Mutating an antibody Fv against an XRE family transcriptional regulator

The target was an XRE family transcriptional regulator from Pseudomonadota, possibly a single domain of it.

Target sequence: MAQSGLGLLLRKLREARDLSSRELGQLADIDHTYIYRLETGEKQSPSGDLLTRLLRVLKADQREIEMAQWLTANEANPDWVEYTLGTDMTAEMFEMGASMRHRGGARPDLETIETRVRKAFED

Starting Fv, numbered sequentially along each chain: VH: QVQLVQSGAEVKKPGASVKVSCKGSGYTFTDYDIHWVRQAPGQRLEWIGEISSDKGFTYYNQKFKGRVTLTVDISASTAYMELSSLRSEDTAVYYCARREEYPDSDLGMDVWGQGTLVTVSS VL: DVVMTQSPLSLPVTPGEPASISCRSSQSLVFDGDETGLNWYLQKPGQSPQLLIYGASNRASGVPDRFSGSGSGTDFTLKISRVEAEDVGVYYCMQSLRTRRTFGQGTKVEIK

Structure prediction before any mutation:
């Protein structure tokens, strides 16, 4: 099963808090099978209530909340999600990089995307 | 054939404990969680809790305030529910049921035990 | 807790006629846009509950097609297109969205 950008984000946040999917379900009052299916990418558009419950327990910061909300309605390469979490890029920069297409058909490497996004946000 | 077979009926006095067993057969026991549900006479079904059969992770209905303990014995393919400090209102039929732990689709509790009547009377 | 409310609580039926059972939840049961955490169970006289419907509308394995479920959000319906004698028993809705599962009061279907 292909992992979604939202699924990767949620898994990274959960792992960063040293929580199992069952522990997260208990704390958020969400059946663990739904959390599992979100993380594997089988489900990608949780209701706002469910997403809010998850992010609260995961103590997501503002960037992570904005990324998660955007990812419920937009697909992104999970590699770009993971890359972004390792940088100080904003959610707006993340969203721009996730939407980028490049000439020649080959997918540009993540550092090239970051460079272009940062340049676009310069004054 | 897939089945869950429960231990027999029990009569207890208030304040005692009861332990009900639920033996699974015909399937890979560790692929399913075991749920416990009770039904007092004339009342609706009431969920008690669940246990993962592979690692023993438990989640309990808060109503039972620590009076319930769920355990599994993987080598015997058997789950147990122990309810302590029994009261007359705990008189009920107690069911175990399985639910796939990591389903490909959202399925309910698809196989149930035959039920165990626990009667609490002085 | 999510409160589940069924109506009617008693439903006498004549074999061959349709039957309809309502279930309402105190909170939305929507997981995402097209999935709902609502199950239906039948408990025949003297038997354990058996799963009829999951996800509000999907028949469990072996359930006859005269049974159908519908609804979303907070309002759900179980229909039996032509009741047969073996359909007697108590029907329960249950929500499975929250970790603490809750059941409706039950609807007793019996032949009259």
């Amino acid at each position: 099963m292909a992992q979604s950008g939202l699924g990767l984000l949620l898994r990274k946040l959960r792992e960063a808090r040293d929580l199992s999917s069952r522990e997260l379900g208990q704390l958020a009052d969400i059946d663990h099978t739904y959390i599992y299916r979100l993380e594997t990418g089988e489900k990608q558009s949780p209701s706002g209530d469910l997403l809010t419950r998850l992010l609260r327990v995961l103590k997501a910061d503002q960037r992570e909340i904005e990324m998660a909300q955007w990812l419920t309605a937009n697909e992104a390469n999970p590699d770009w999600v993971e890359y972004t979490l390792g940088t100080d890029m904003t959610a707006e920069m993340f969203e721009m990089g996730a939407s980028m297409r490049h000439r020649g058909g080959a997918r540009p490497d993540l550092e090239t995307i970051e460079t272009r996004v940062r340049k676009a946000f310069e004054d | 054939q897939v089945q869950l077979v429960q231990s027999g009926a029990e009569v207890k006095k208030p304040g005692a404990s009861v332990k009900v067993s639920c033996k699974g057969s015909g399937y890979t026991f560790t692929d399913y969680d075991i749920h416990w549900v009770r039904q007092a006479p004339g009342q609706r079904l009431e969920w008690i809790g669940e246990i993962s059969s592979d690692k023993g992770f438990t989640y309990y209905n808060q109503k039972f305030k620590g009076r319930v303990t769920l355990t599994v014995d993987i080598s015997a393919s058997t789950a147990y529910m122990e309810l302590s400090s029994l009261r007359s209102e705990d008189t009920a039929v107690y069911y175990c049921a399985r639910r796939e732990e990591y389903p490909d689709s959202d399925l309910g509790m698809d196989v149930w035990g035959q039920g165990t009547l626990v009667t609490v009377s002085s | 807790d999510v409160v589940m409310t069924q109506s009617p609580l008693s439903l006498p039926v004549t074999p061959g006629e349709p039957a309809s059972i309502s279930c309402r939840s105190s909170q939305s049961l929507v997981f995402d846009g097209d999935e709902t955490g609502l199950n239906w169970y039948l408990q025949k006289p003297g038997q354990s509950p058996q799963l009829l419907i999951y996800g509000a509308s999907n028949r469990a394995s072996g359930v006859p097609d005269r049974f159908s479920g519908s609804g979303s959000g907070t309002d759900f319906t179980l229909k039996i297109s032509r009741v047969e004698a073996e359909d007697v028993g108590v029907y329960y809705c249950m929500q499975s969205l929250r970790t603490r599962r809750t059941f409706g009061q039950g609807t007793k279907v019996e032949i009259k």

All structures and outcomes here were predicted by computation, and none was measured in an assay.

Round 1 made light E35D, which was expected to enhance affinity. In CDR-L1, the glutamate had formed salt bridges with target R37 and K43. The aspartate kept the bridge to R37 and rested against K43, so a shorter acid may have fitted this basic patch more comfortably. The mutation entered the parent sequence.

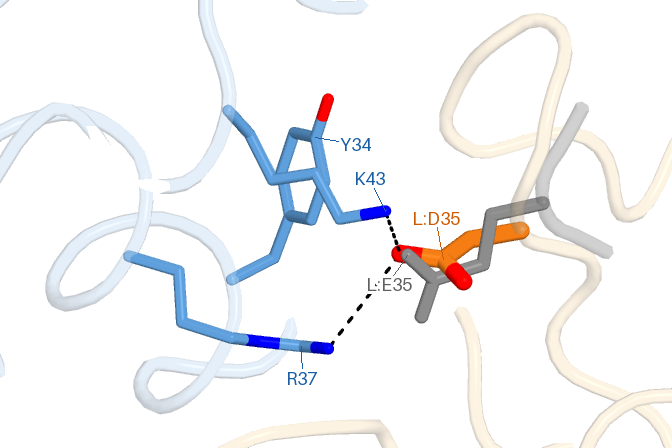
Light E35D is shown with target Y34, R37 and K43, with the old side chain gray, the new one orange and target residues blue. Throughout, dashed lines are the polar contacts of just the one model drawn; the text follows the consensus of the predictions, so the two can differ.

Round 2 tried light T99H, and predicted affinity fell. The CDR-L3 threonine had hydrogen bonded to target D29 through both backbone and side chain. Histidine reached target G25, I30 and D31 but lost the side-chain bond to D29, and heavy E50 lost its salt bridge with target R22. The broader contact apparently did not compensate, and threonine stayed.

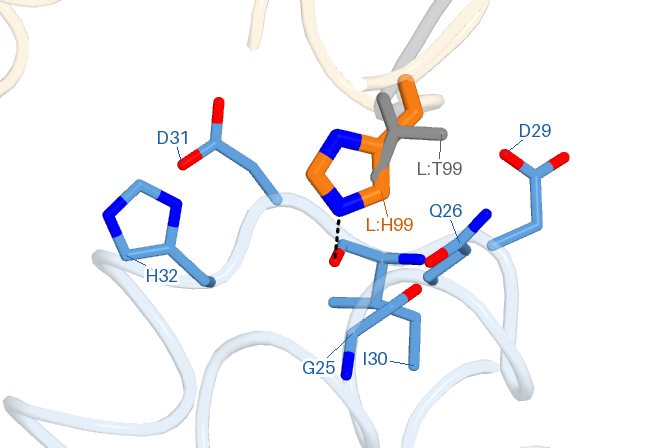
Light T99H is shown with target G25, D29, I30 and D31.

In round 3, light R98D was expected to reduce affinity. Although close to the positive target R53, this CDR-L3 arginine had lain against target D29 and paired with D49. Aspartate gave up those contacts and put a negative charge beside D29, where repulsion was likely. It was not kept.

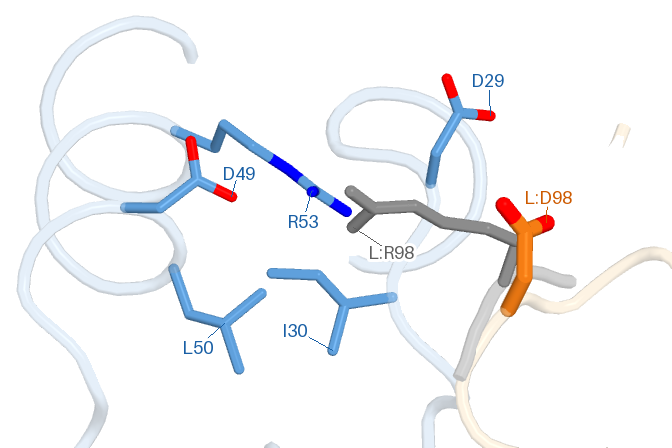
Light R98D is shown with target D29, D49 and R53.

Light F31I, in round 4, lowered predicted affinity and was dropped. Isoleucine preserved the CDR-L1 backbone hydrogen bond to target S47 and still touched target Y34, but lost the ring's contacts with target D31 and L50. The smaller, branched side chain probably could not span that surface.

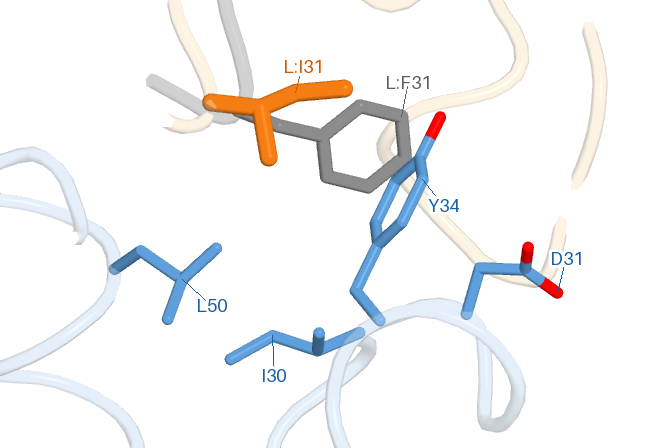
Light F31I is shown with target D31, Y34 and L50.

Round 5 introduced heavy S52K, with an expected reduction in affinity. The CDR-H2 serine had only grazed target R22, whereas lysine pressed a second positive charge against it. Repulsion plausibly outweighed the contacts that heavy F57 and T58 gained with target Q26. Serine was retained.

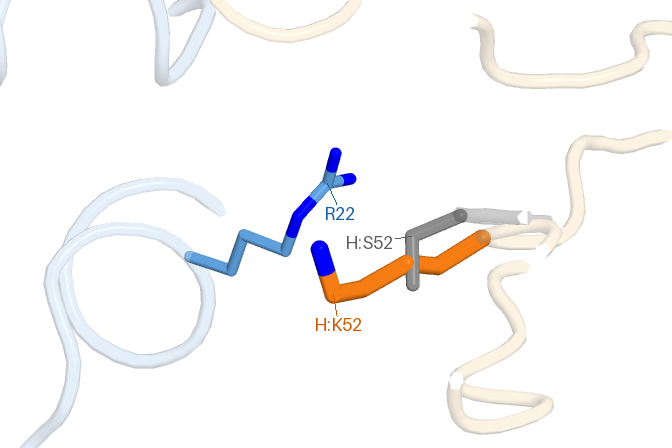
Heavy S52K is shown with target R22.

Heavy D106Y followed in round 6 and was expected to reduce affinity. It removed a CDR-H3 acid from beside target D31 and laid a ring against target Y34, both seemingly useful changes. However, light D32 lost its hydrogen bond and packing with Y34, suggesting that the new ring displaced a better partner. The parent sequence stood.

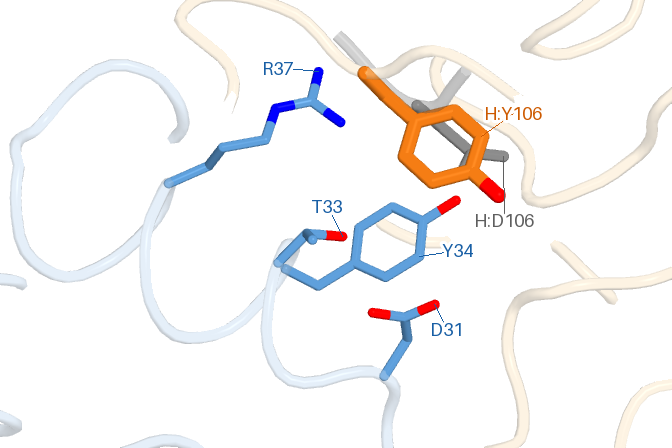
Heavy D106Y is shown with target D31, T33, Y34 and R37.

In round 7, heavy D33A was expected to enhance affinity. The CDR-H1 aspartate had formed a salt bridge with target R22, which alanine scarcely reached. Heavy S52 now settled against R22, while heavy E101 traded packing on R22 for an added hydrogen bond to target H32. With heavy E50 and E101 also nearby, this acid may have been dispensable, and removing it may have let its neighbors adjust. The mutation was carried forward with light E35D.

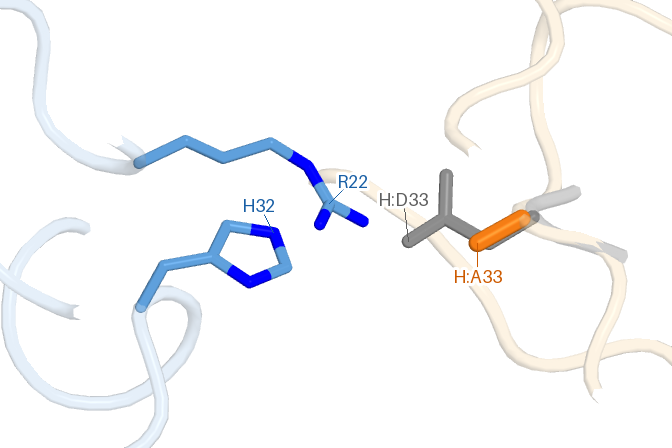
Heavy D33A is shown with target R22 and H32.

Round 8 tested heavy P103D, and predicted affinity dropped sharply. Proline had sat against target T33, while aspartate only brushed target R37. Heavy E101 lost its backbone hydrogen bond to target H32, and heavy D104 came near the like-charged target E42. The proline, which stayed, probably held CDR-H3 in shape.

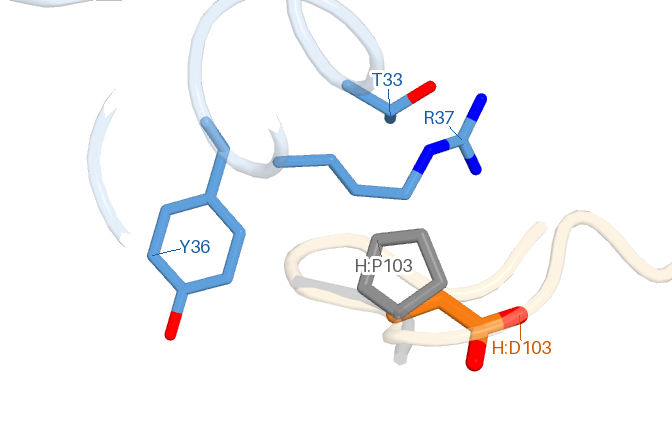
Heavy P103D is shown with target T33, Y36 and R37.

Heavy R99Y, in round 9, was expected to reduce affinity greatly and was discarded. The CDR-H3 arginine had made a salt bridge with target D31 and a hydrogen bond to target T33. Tyrosine hardly met either residue and had no positive charge to offer the acid.

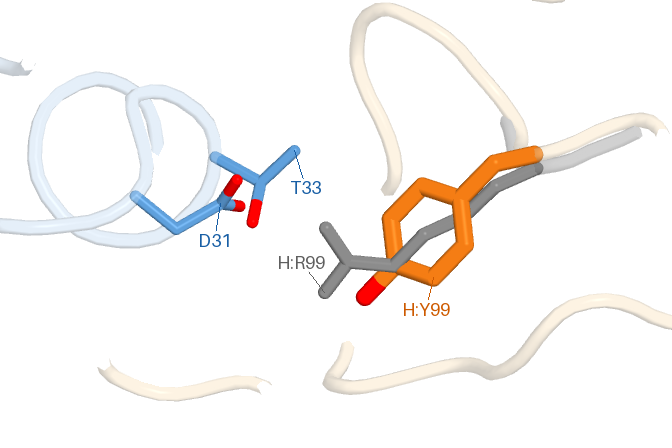
Heavy R99Y is shown with target D31 and T33.

Round 10 tried heavy R99K at the same position, and expected affinity declined, though less severely. Lysine kept the charge but made only marginal contact with target D31 and T33. Together, the two mutations suggested that the site needed arginine's reach and hydrogen-bonding guanidinium group as well as its charge. Arginine remained.

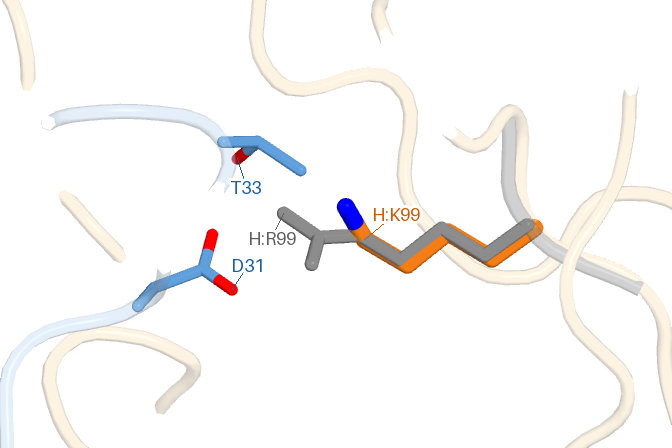
Heavy R99K is shown with target D31 and T33.

In round 11, heavy Y102E lowered predicted affinity and was set aside. This CDR-H3 position touched target Y36 before and after, although light T99 lost its packing against target D29. A flexible, charged side chain was presumably a poorer partner for Y36 than another aromatic ring.

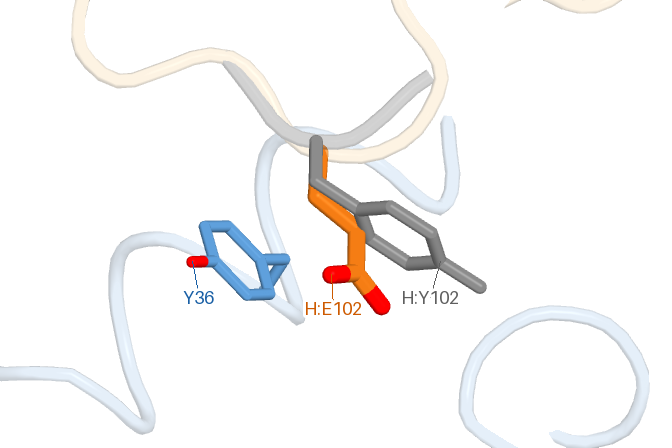
Heavy Y102E is shown with target Y36.

Round 12 made light T99Y, which was expected to reduce affinity. Tyrosine lay against target Q26 and D29 but lost threonine's hydrogen bonds to D29. Light R98 gained a salt bridge with D29, while light L97 lost contact with target L50. As with histidine, a larger ring seemed a poor exchange for a small, well-placed hydroxyl, and the parent sequence was unchanged.

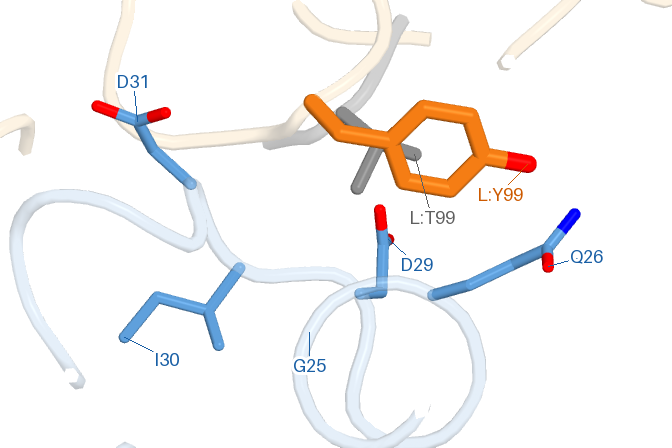
Light T99Y is shown with target Q26, D29 and I30.

Light G33A, in round 13, was expected to enhance affinity. The CDR-L1 glycine had only skimmed target S45, and alanine made no stable target contact. Nearby, light D32 gave up contacts with S45 and turned its packing against target K43 into a salt bridge, while light D35 gained contact with target Y34. The benefit was probably indirect, perhaps from restricting the loop's backbone. The mutation joined the parent sequence.

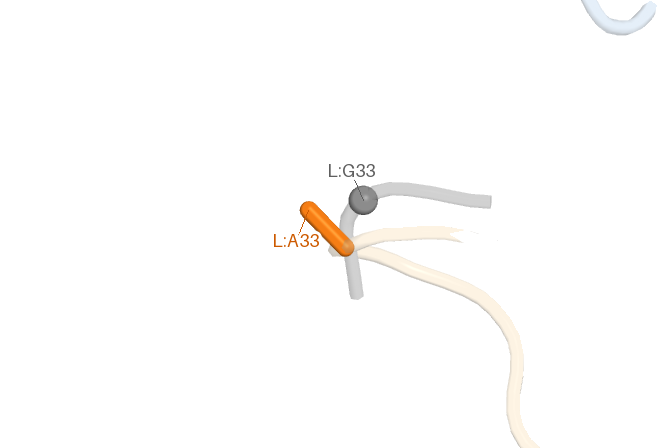
Light G33A is shown with no target residue close enough to be drawn.

Round 14 introduced heavy E101P, with a large expected loss of affinity. The CDR-H3 glutamate had paired with target R22 and hydrogen bonded to target H32 through backbone and side chain. Proline, lacking both a carboxylate and a backbone NH, kept none of this. Heavy E50 and S52 also lost their hold on R22, and heavy F57 on target E23, suggesting a wider disturbance. Glutamate was kept.

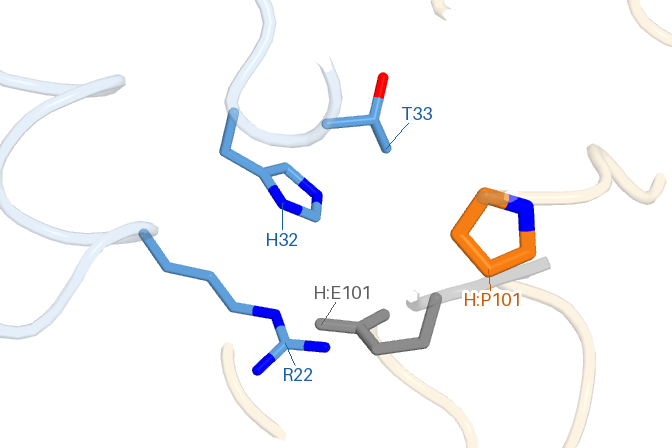
Heavy E101P is shown with target R22, H32 and T33.

In round 15, heavy Y102V was expected to reduce affinity and was not adopted. Valine still touched target Y36, but light T99 lost its side-chain hydrogen bond and packing with target D29, bonding instead to the backbone of target G25. Since neither glutamate nor valine matched tyrosine, a broad aromatic surface may have mattered here.

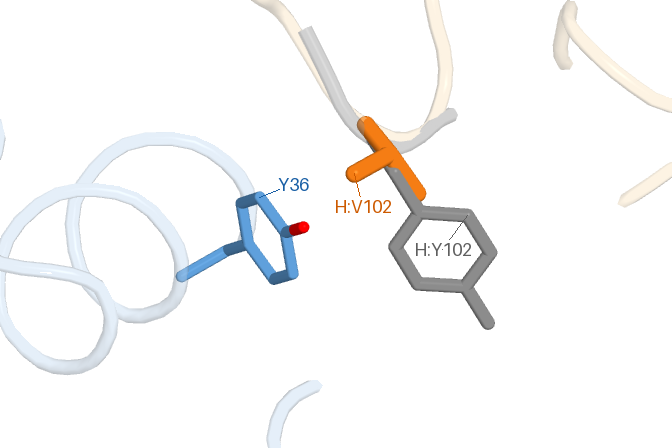
Heavy Y102V is shown with target Y36.

The best design combined heavy D33A with light G33A/E35D. It was expected to enhance affinity greatly over the start, and its interface was modelled with confidence.

Final sequence: VH: QVQLVQSGAEVKKPGASVKVSCKGSGYTFTDYAIHWVRQAPGQRLEWIGEISSDKGFTYYNQKFKGRVTLTVDISASTAYMELSSLRSEDTAVYYCARREEYPDSDLGMDVWGQGTLVTVSS VL: DVVMTQSPLSLPVTPGEPASISCRSSQSLVFDADDTGLNWYLQKPGQSPQLLIYGASNRASGVPDRFSGSGSGTDFTLKISRVEAEDVGVYYCMQSLRTRRTFGQGTKVEIK

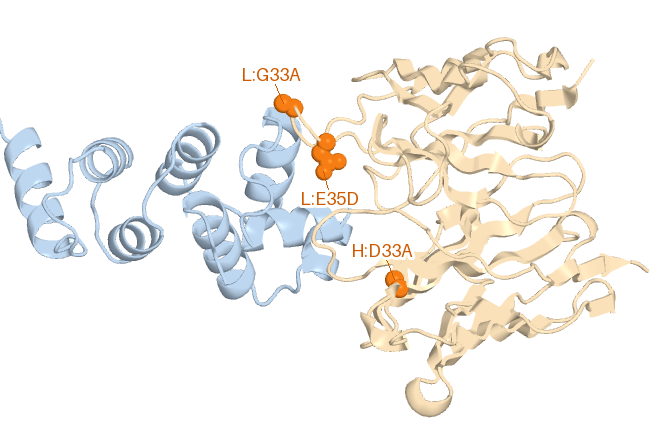
The final complex is shown with the target pale blue, the binder pale orange and the side chains that differ from the start as orange spheres.

Overall, the predictions favored a binder that met this target's charges with well-placed partners. Target R22 was served by the acids at heavy E50 and E101, with E101 also holding target H32. Target D31 paired with arginines at heavy R99 and light R101, and the target R37 and K43 patch suited short acids at light D32 and D35. Of these, heavy E50, light D32 and light R101 were never mutated, so their roles rested on modelled contacts alone.

The predictions also favored aromatic rings at heavy Y102, against target Y36, and light F31, against target Y34 and L50. They preferred proline at heavy 103 beside target T33, arginine at light 98 and threonine at light 99 beside target D29, and alanine at position 33 of both heavy and light chains. They argued against placing like charges near target R22 or D29, adding bulky rings at light 99 or heavy 106, and above all replacing heavy R99, E101 or P103.